# Shaping a nanobody to a ThiS family protein

How does a binder grip a surface where hydrophobic side chains lie among charges and exposed backbone? It must cover the greasy parts while giving any polar group it buries a new partner. That is the problem posed by this site on a ThiS family protein from Alphaproteobacteria, and our binder is a nanobody (VHH). The complexes are computer models, and every binding outcome drawn from them is a prediction, not a measurement.

Target sequence: MVEVHLWSGLRSLAGGCEVVSVEARDTGEMLRALVRAHPELQAPIDAGVSVAIDGRVIASGLTEPIPEGAEVYLMQRLRGG

Starting nanobody: QVQLQESGGGLVQAGGSLRLSCAASGNVDSINVMGWYRQAPGKERELVAGITFLGRAKYADSVKGRFTISRDNAKNTVYLQMNSLKPEDTAVYYCAVDTGLGGFDIDYVDYWGQGTQVTVSS

Computed backbone of the complex, before any changes:
């Protein structure tokens, strides 16, 4: 299980949950599982997100491994800096 | 690495239809967004349509209702069905792949196809 922390703008799209627990071994599985659990999250995820795993903002995309017990944060993507 | 093979361009009369295909090979598990950009002479390259690994499509306003993007994940291939073509659609069409999480932003496109010419005559 991976605990995924949502920024405030996403919580109404996830039934008010700040944290969603999913089964996932990498970023792609995590995002698919989030949308499966809360379909309204698909639009903001597809529009672009940043992901942090255990305090590190990942540079890769869908294939980034997520260690068991890791804390994952979805963050709003900042355009252009 | 991801390699892209485009097909389906050509010459067509206004009102006609074309279907573009782009097959990806290589590290296909990393692919998030597949899509199409186009560039007419003297203009900047612009998004035509994109579709994410989750299945959400986005279209340029100028093609909305006329073009349809679809994706076959088993073949790692994206298709662009172009109907009701206009001379203004004349451009080189580029397949594009983004492996990141940045959405439909040209600045995050990681791989480009070689381009295929679409010419719409009046």
């Amino acid at each position: 299980m991976v605990e995924v922390h949502l920024w405030s703008g996403l919580r109404s799209l996830a039934g008010g949950c700040e944290v969603v627990s999913v089964e996932a071994r990498d970023t792609g599985e995590m995002l698919r599982a989030l949308v499966r659990a809360h379909p309204e999250l698909q639009a903001p995820i597809d529009a672009g997100v940043s992901v942090a795993i255990d305090g590190r903002v990942i540079a890769s995309g869908l294939t980034e491994p997520i260690p068991e017990g890791a804390e994952v944060y979805l963050m709003q993507r900042l355009r252009g800096g | 690495q991801v390699q892209l093979q485009e097909s389906g361009g050509g010459l067509v009369q206004a009102g006609g239809s074309l279907r573009l295909s782009c097959a990806a090979s290589g590290n296909v598990d990393s692919i998030n967004v597949m899509g199409w950009y186009r560039q007419a002479p003297g203009k900047e390259r612009e998004l035509v349509a994109g579709i994410t690994f989750l299945g959400r499509a986005k279209y340029a306003d100028s093609v909305k209702g006329r073009f349809t993007i679809s994706r076959d994940n088993a073949k790692n291939t994206v298709y662009l069905q172009m109907n009701s073509l206009k001379p203004e659609d004349t451009a080189v069409y580029y397949c594009a792949v983004d492996t990141g999480l940045g959405g439909f932003d040209i600045d995050y496109v990681d791989y480009w196809g070689q381009g295929t010419q679409v010419t719409v005559s009046s």

Numbering runs sequentially along each chain and follows no antibody scheme. At the start, the binder's CDR2 loop lies against a helical face that includes the target's Leu31, Arg32, Gln42, Ile45 and Asp46. CDR1 touches the target's Leu62, while CDR3 reaches its Val49, Gly61 and Arg77. Each round mutates the current lead, the best binder so far, and is judged against it.

## Round 1

With aspartate in place of Asn32 and methionine in place of Tyr108, the nanobody is expected to be a weaker binder. In the lead, Asn32 of CDR1 rests on the target's Leu62, and Tyr108 of CDR3 lies against the target's Arg77 and hydrogen-bonds to it. The variant has no reliable pose. A charge beside leucine or the loss of tyrosine's ring and hydroxyl could each be costly. The starting design stays.

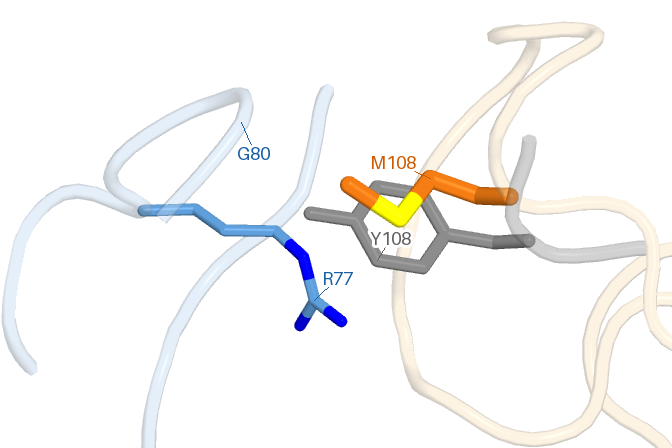
Methionine in place of Tyr108 near the target's Arg77 and Gly80, with the old side chain gray, the new one orange and target residues blue. Only one of the repeated predictions is pictured each time, with dashes for its possible hydrogen bonds; the text goes by what most predictions agree on, which may be fewer bonds.

## Round 2

Threonine in place of Asp110 has an essentially neutral predicted effect. Neither side chain makes lasting contact with the target from this CDR3 position. Elsewhere, the binder's Gly102 loses a backbone hydrogen bond to the target's Arg77, at no apparent cost. The lead is unchanged.

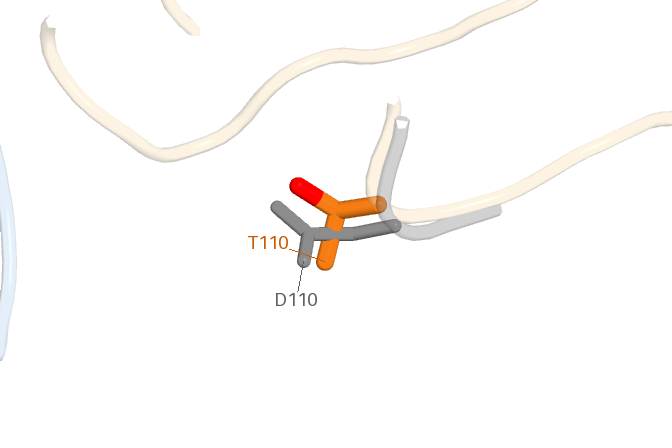
Threonine in place of Asp110, with no target residue close enough to draw.

## Round 3

Tryptophan in place of Leu54, with tyrosine in place of Gly102, has a strongly negative predicted effect. Leu54 of CDR2 normally nestles among the target's Arg32, Gln42, Ile45 and Asp46, and the backbone of Gly102 bonds to the target's Arg77. The variant cannot be placed with confidence. Either large ring might crowd the interface, and we keep neither.

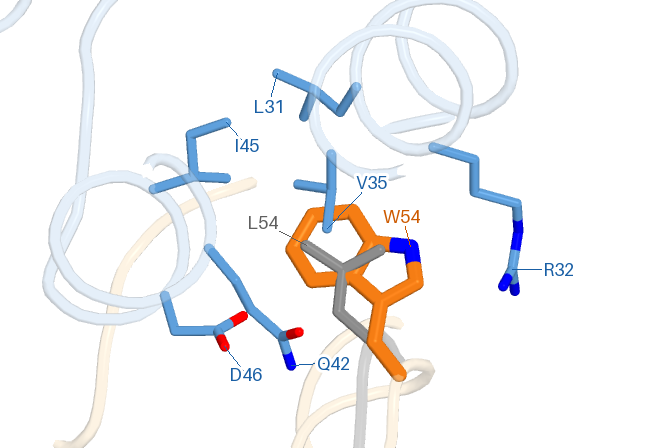
Tryptophan in place of Leu54, laid onto the earlier pose among the target's Arg32, Gln42, Ile45 and Asp46.

## Round 4

Serine in place of Arg56 is expected to make a stronger binder. The CDR2 arginine leans on the target's Asp46 without forming a salt bridge. Serine keeps that contact and adds hydrogen bonds to the target's Gln42 and Asp46. A short hydroxyl in the right position apparently offers more than a long, flexible side chain of complementary charge. Ser56 joins the current lead.

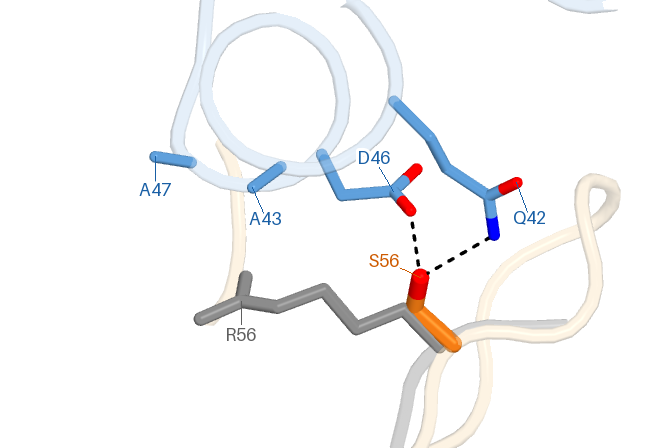
Serine in place of Arg56 beside the target's Gln42 and Asp46.

## Round 5

The predicted effect of leucine in place of Ile31 is negative. Both isomers only graze the target's Leu62 from CDR1, so the contacts do not explain the loss. The lead keeps isoleucine.

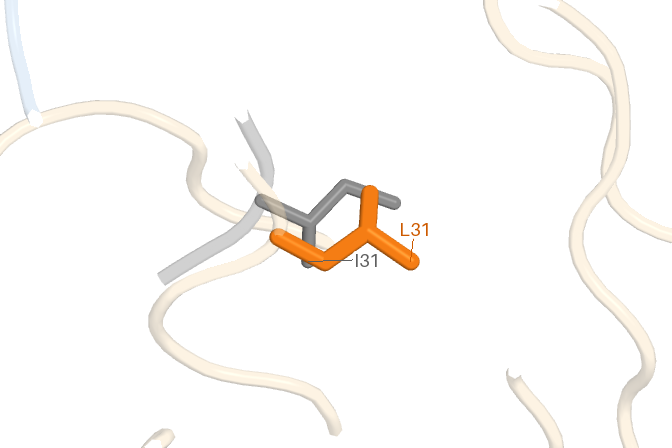
Leucine in place of Ile31, with no target residue near enough to show.

## Round 6

A variant with tryptophan in place of Phe53 and proline in place of Phe104 is expected to be a much weaker binder. Phe53 of CDR2 fills a largely nonpolar patch formed by the target's Gly28, Leu31, Arg32 and Leu62, whereas Phe104 of CDR3 just brushes its Asp46. No dependable pose emerges. Tryptophan may be too large, or proline may distort CDR3. Both are dropped.

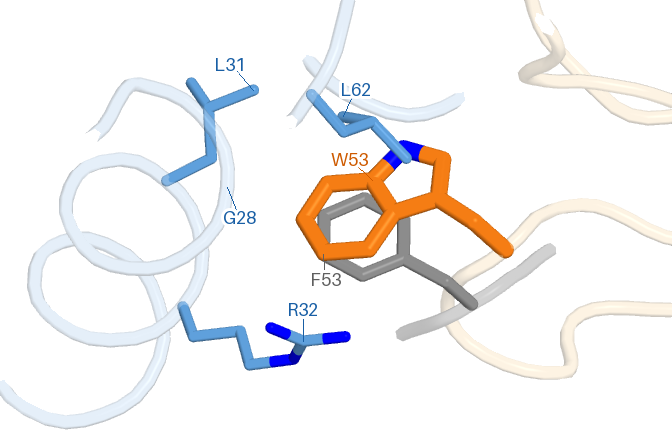
Tryptophan in place of Phe53 near the target's Gly28, Leu31, Arg32 and Leu62.

## Round 7

For isoleucine in place of Leu54 and leucine in place of Phe104, the predicted effect is strongly negative. The lead's Leu54 sits against the target's Arg32, Gln42 and Asp46, while Phe104 has little contact. Although both mutations preserve hydrophobicity, the variant's pose is uncertain. Shape may matter at either position, and the lead stands.

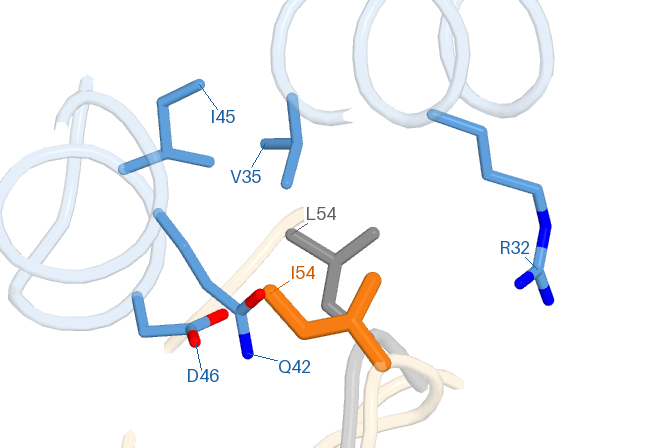
Isoleucine in place of Leu54, laid onto the earlier pose near the target's Arg32, Gln42 and Asp46.

## Round 8

Serine in place of Asp105 and tryptophan in place of Tyr108 leave predicted binding about the same. Serine gives up the salt bridge that Asp105 makes in this lead with the target's Arg79. Tryptophan loses tyrosine's hydrogen bond to the target's Arg77, but spreads over Arg77, Leu78 and Arg79 and bonds to the Leu78 backbone. The binder's Asp98 also gains a salt bridge to Arg77. Gains and losses may cancel, and we keep the lead.

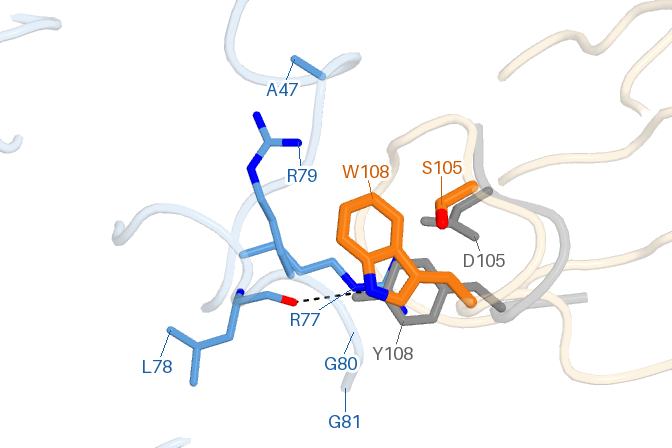
Tryptophan in place of Tyr108 and serine in place of Asp105, near the target's Arg77, Leu78 and Arg79.

## Round 9

Leucine in place of Asn32, together with tyrosine in place of Phe104, is expected to give a far weaker binder. Asn32 touches the target's Leu62, and Phe104 skims its Asp46. Leucine against leucine and a hydroxyl near aspartate both sound reasonable, yet the variant has no trustworthy pose from which to read a cause. Neither mutation is kept.

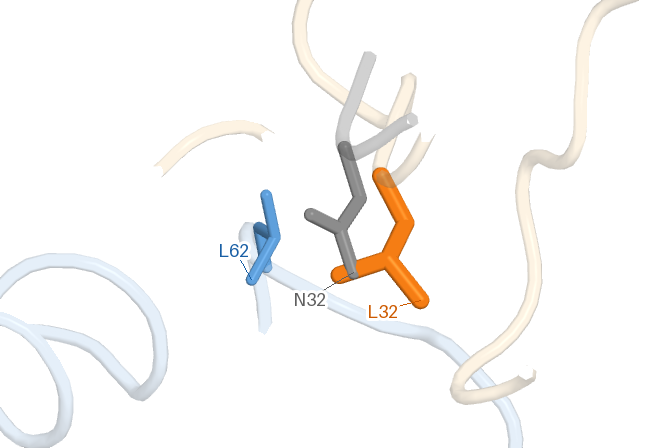
Leucine in place of Asn32 beside the target's Leu62.

## Round 10

The predicted effect is strongly negative for isoleucine in place of Leu54 with glutamate in place of Asp107. Where leucine fits closely, isoleucine only grazes the target's Arg32, Val35 and Gln42, and the backbone hydrogen bond to Gln42 disappears. Glutamate retains aspartate's salt bridge from CDR3 to the target's Arg79 and adds a bond to the Gly80 backbone. The contacts cast suspicion on position 54, though the pair cannot settle it. The lead stays.

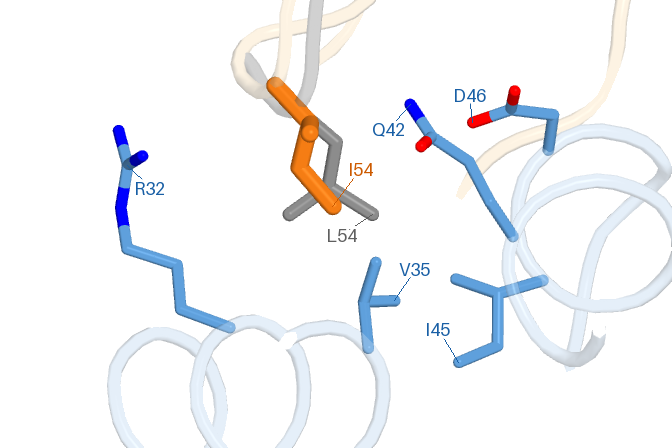
Isoleucine in place of Leu54 near the target's Arg32, Val35 and Gln42.

## Round 11

With leucine in place of Asn32 and glutamate in place of Asp105, we expect a much weaker binder. The original residues meet the target's Leu62 and Arg79 respectively, and the variant yields no convincing pose. Leu32 is shared with round 9, which suggests a poor fit without isolating it. We discard both mutations.

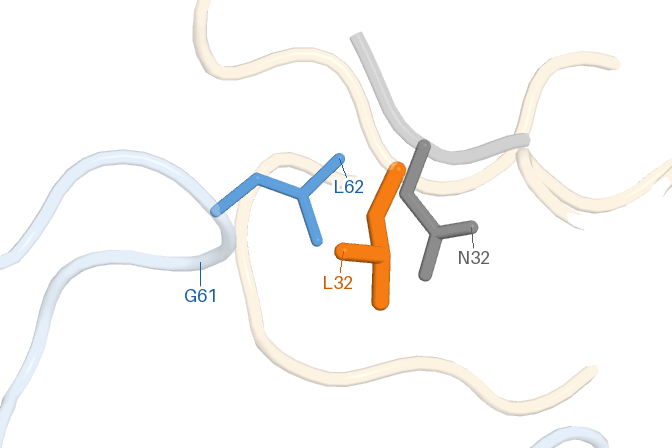
Leucine in place of Asn32 near the target's Gly61 and Leu62.

## Round 12

Phenylalanine in place of Ser30 and glutamate in place of Phe53 have a large negative predicted effect. Ser30 of CDR1 lightly touches the target's Leu62 and Thr63, while Phe53 covers the patch around the target's Leu31 and Leu62. The new pose is unreliable. Burying a carboxylate against leucines would be expensive, although the added ring at position 30 could also interfere. The lead is retained.

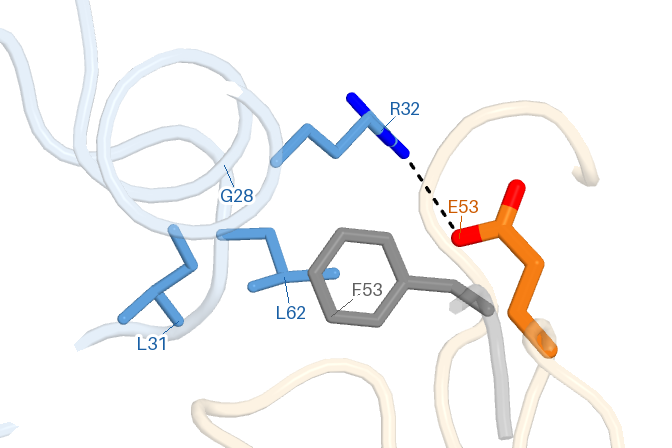
Glutamate in place of Phe53 near the target's Gly28, Leu31, Arg32 and Leu62.

## Round 13

Combining leucine in place of Ile31 with threonine in place of Asn32 is expected to produce a stronger binder. The binder's Leu31 still scarcely meets the target, but Thr32 contacts the target's Gly61 as well as Leu62. The binder's Ser30 and Thr99 gain hydrogen bonds to the target backbone at Leu62 and Gly61 respectively, and its Leu101 shifts from the target's Leu62 to the target's Leu31.

Because leucine alone was unfavorable in round 5, the gain probably comes from threonine or from the pairing, perhaps by letting the loops settle closer. Both mutations enter the current lead.

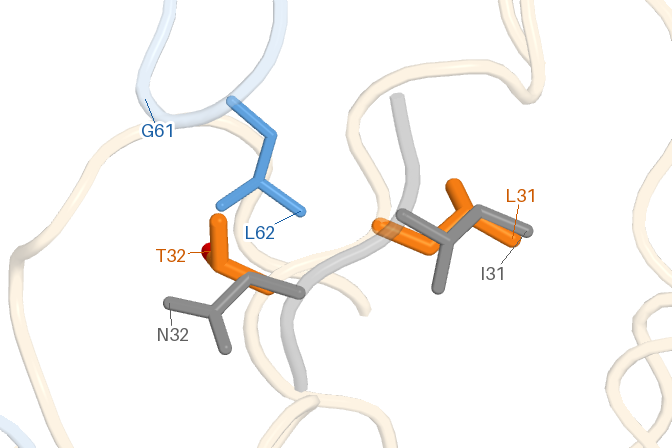
Threonine in place of Asn32 and leucine in place of Ile31, near the target's Gly61 and Leu62.

## Round 14

On its own, isoleucine in place of Leu54 has a strongly negative predicted effect. Leucine contacts the target's Arg32, Gln42 and Ile45, but isoleucine misses Ile45. The binder's Thr32 also loses the target's Gly61, and new CDR3 contacts do not compensate. Isoleucine branches closer to the backbone, which probably suits this hollow poorly and could account for rounds 7 and 10 too. Leu54 stays.

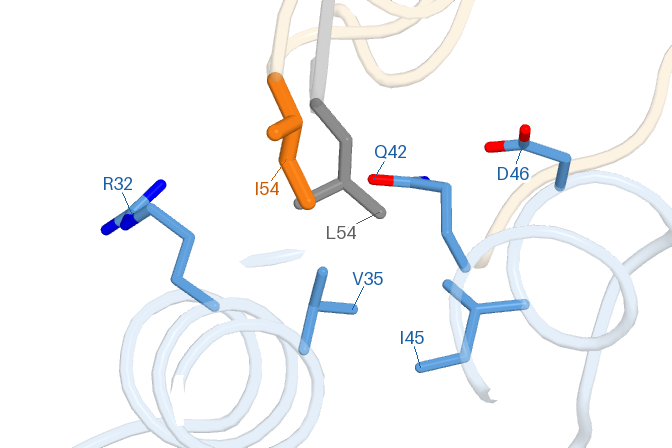
Isoleucine in place of Leu54 among the target's Arg32, Gln42 and Ile45.

## Round 15

Isoleucine in place of Leu101 and arginine in place of Tyr108 are expected to make a far weaker binder. Ile101 keeps the CDR3 contacts with the target's Leu31 and Val49, including the backbone hydrogen bond to Val49, but loses Gly61. Arg108 brings a positive charge close to the target's Arg77. Poorer packing and repulsion may both contribute, and the lead is unchanged.

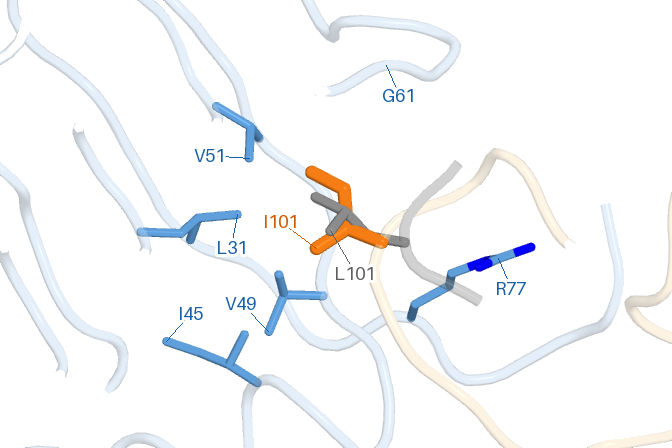
Isoleucine in place of Leu101 near the target's Leu31, Val49 and Gly61.

## Round 16

The predicted effect of asparagine in place of Ser30 and leucine in place of Gly100 is positive. Asn30 keeps serine's hydrogen bonds to the target backbone at Gly61 and Leu62, gives up one to Ser60, and engages both the backbone and side chain of Thr63. In CDR3, Gly100 hardly reaches the target, whereas leucine lies across its Ile58, Ala59 and Ser60. The same target loop thus receives polar partners and nonpolar cover. Both mutations join the current lead.

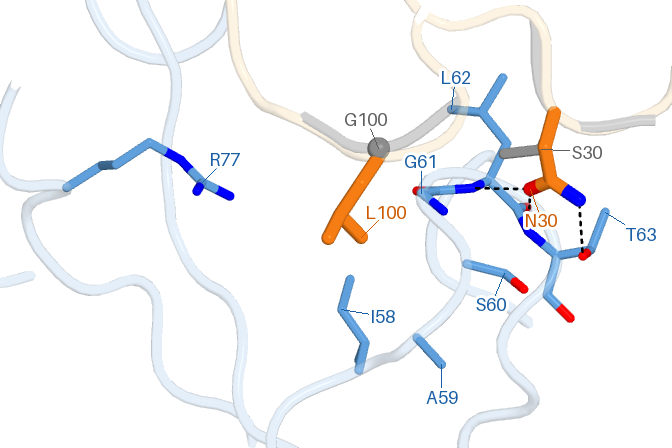
Asparagine in place of Ser30 and leucine in place of Gly100, along the target's loop from Ile58 to Thr63.

## Round 17

Alanine in place of Leu100 is expected to give a weaker binder. Leucine's packing on the target's Ile58, Ala59 and Ser60 shrinks to a faint touch of Ala59 and Gly61. This single mutation supports the inference that the larger side chain contributes by covering the loop. We keep Leu100.

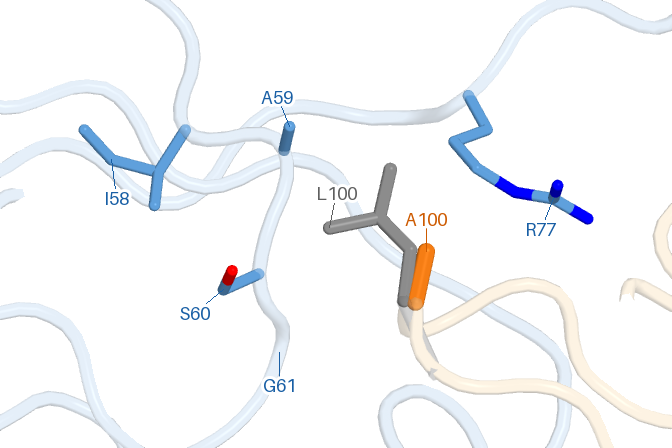
Alanine in place of Leu100 near the target's Ile58, Ala59, Ser60 and Gly61.

## Round 18

For glutamate in place of Asn30 with serine in place of Asp105, the predicted effect is strongly negative. Glu30 retains most of asparagine's hydrogen bonds but loses the one to the target's Thr63 backbone. The binder's Thr99 also loses its bond to the target's Gly61, and Leu100 slips off Ile58 and Ala59. Position 105 makes no lasting contact before or after, so the longer, charged glutamate is the likelier cause. Neither mutation is adopted.

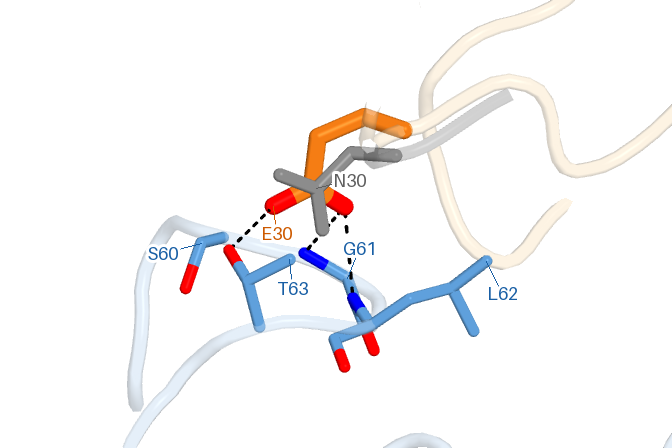
Glutamate in place of Asn30 near the target's Ser60, Gly61, Leu62 and Thr63.

## Round 19

With alanine in place of Thr32 and phenylalanine in place of Ser56, the nanobody is expected to be a much weaker binder. In this lead, Thr32 only lightly touches the target's Gly61 and Leu62, while Ser56 hydrogen-bonds to its Gln42 and Asp46. The variant has no reliable pose. Phenylalanine cannot supply those bonds, though alanine may also unsettle CDR1. The lead stands.

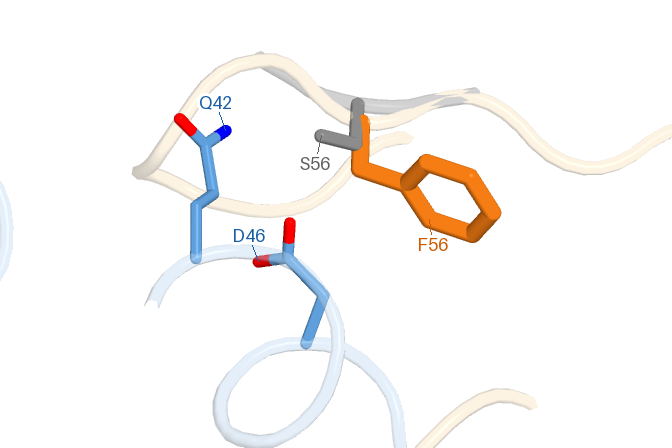
Phenylalanine in place of Ser56 beside the target's Gln42 and Asp46.

## What the target wants from a binder

The best design comes from round 16 and carries Asn30, Leu31, Thr32, Ser56 and Leu100. It is expected to be a far stronger binder than the start, and its interface is modeled with confidence.

Final nanobody: QVQLQESGGGLVQAGGSLRLSCAASGNVDNLTVMGWYRQAPGKERELVAGITFLGSAKYADSVKGRFTISRDNAKNTVYLQMNSLKPEDTAVYYCAVDTLLGGFDIDYVDYWGQGTQVTVSS

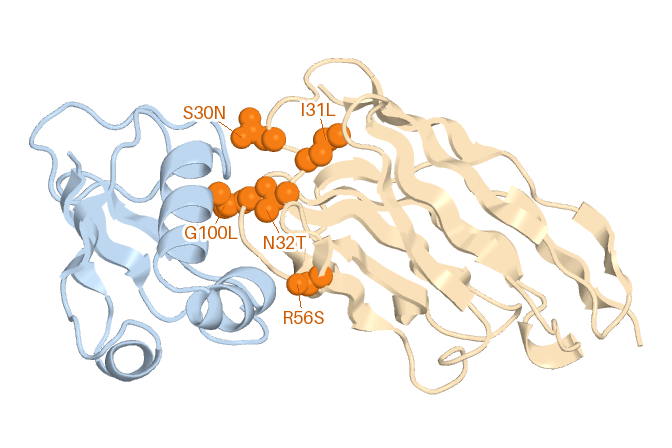
The final complex, with the target pale blue, the binder pale orange and side chains that differ from the start as orange spheres.

On the helical face, the predictions favor the binder's Phe53 over the target's Leu31, Arg32 and Leu62, with Leu54 against Gln42 and Ile45. Small hydroxyl side chains suit the polar edge: Thr52 and Ser56 both bond to the target's Asp46, and Ser56 also to Gln42.

Along the target's loop from Ile58 to Thr63, they favor a neutral hydrogen-bonding residue such as Asn30, the pairing of Leu31 with Thr32, and a hydrophobic side chain of leucine's reach at position 100. The binder's Thr99 and Leu101 pair backbone to backbone with the target's Gly61 and Val49, and Leu101 adds nonpolar packing. An aromatic residue able to hydrogen-bond, such as Tyr108, suits the target's Arg77.

The clearest things to avoid are isoleucine at position 54 and trimming Leu100 to alanine. Paired mutations argue less directly against charge at 30, 32 or 53, leucine at 32, larger rings at 53, 54 or 56, replacing Phe104, isoleucine at 101, and a positive charge facing the target's Arg77.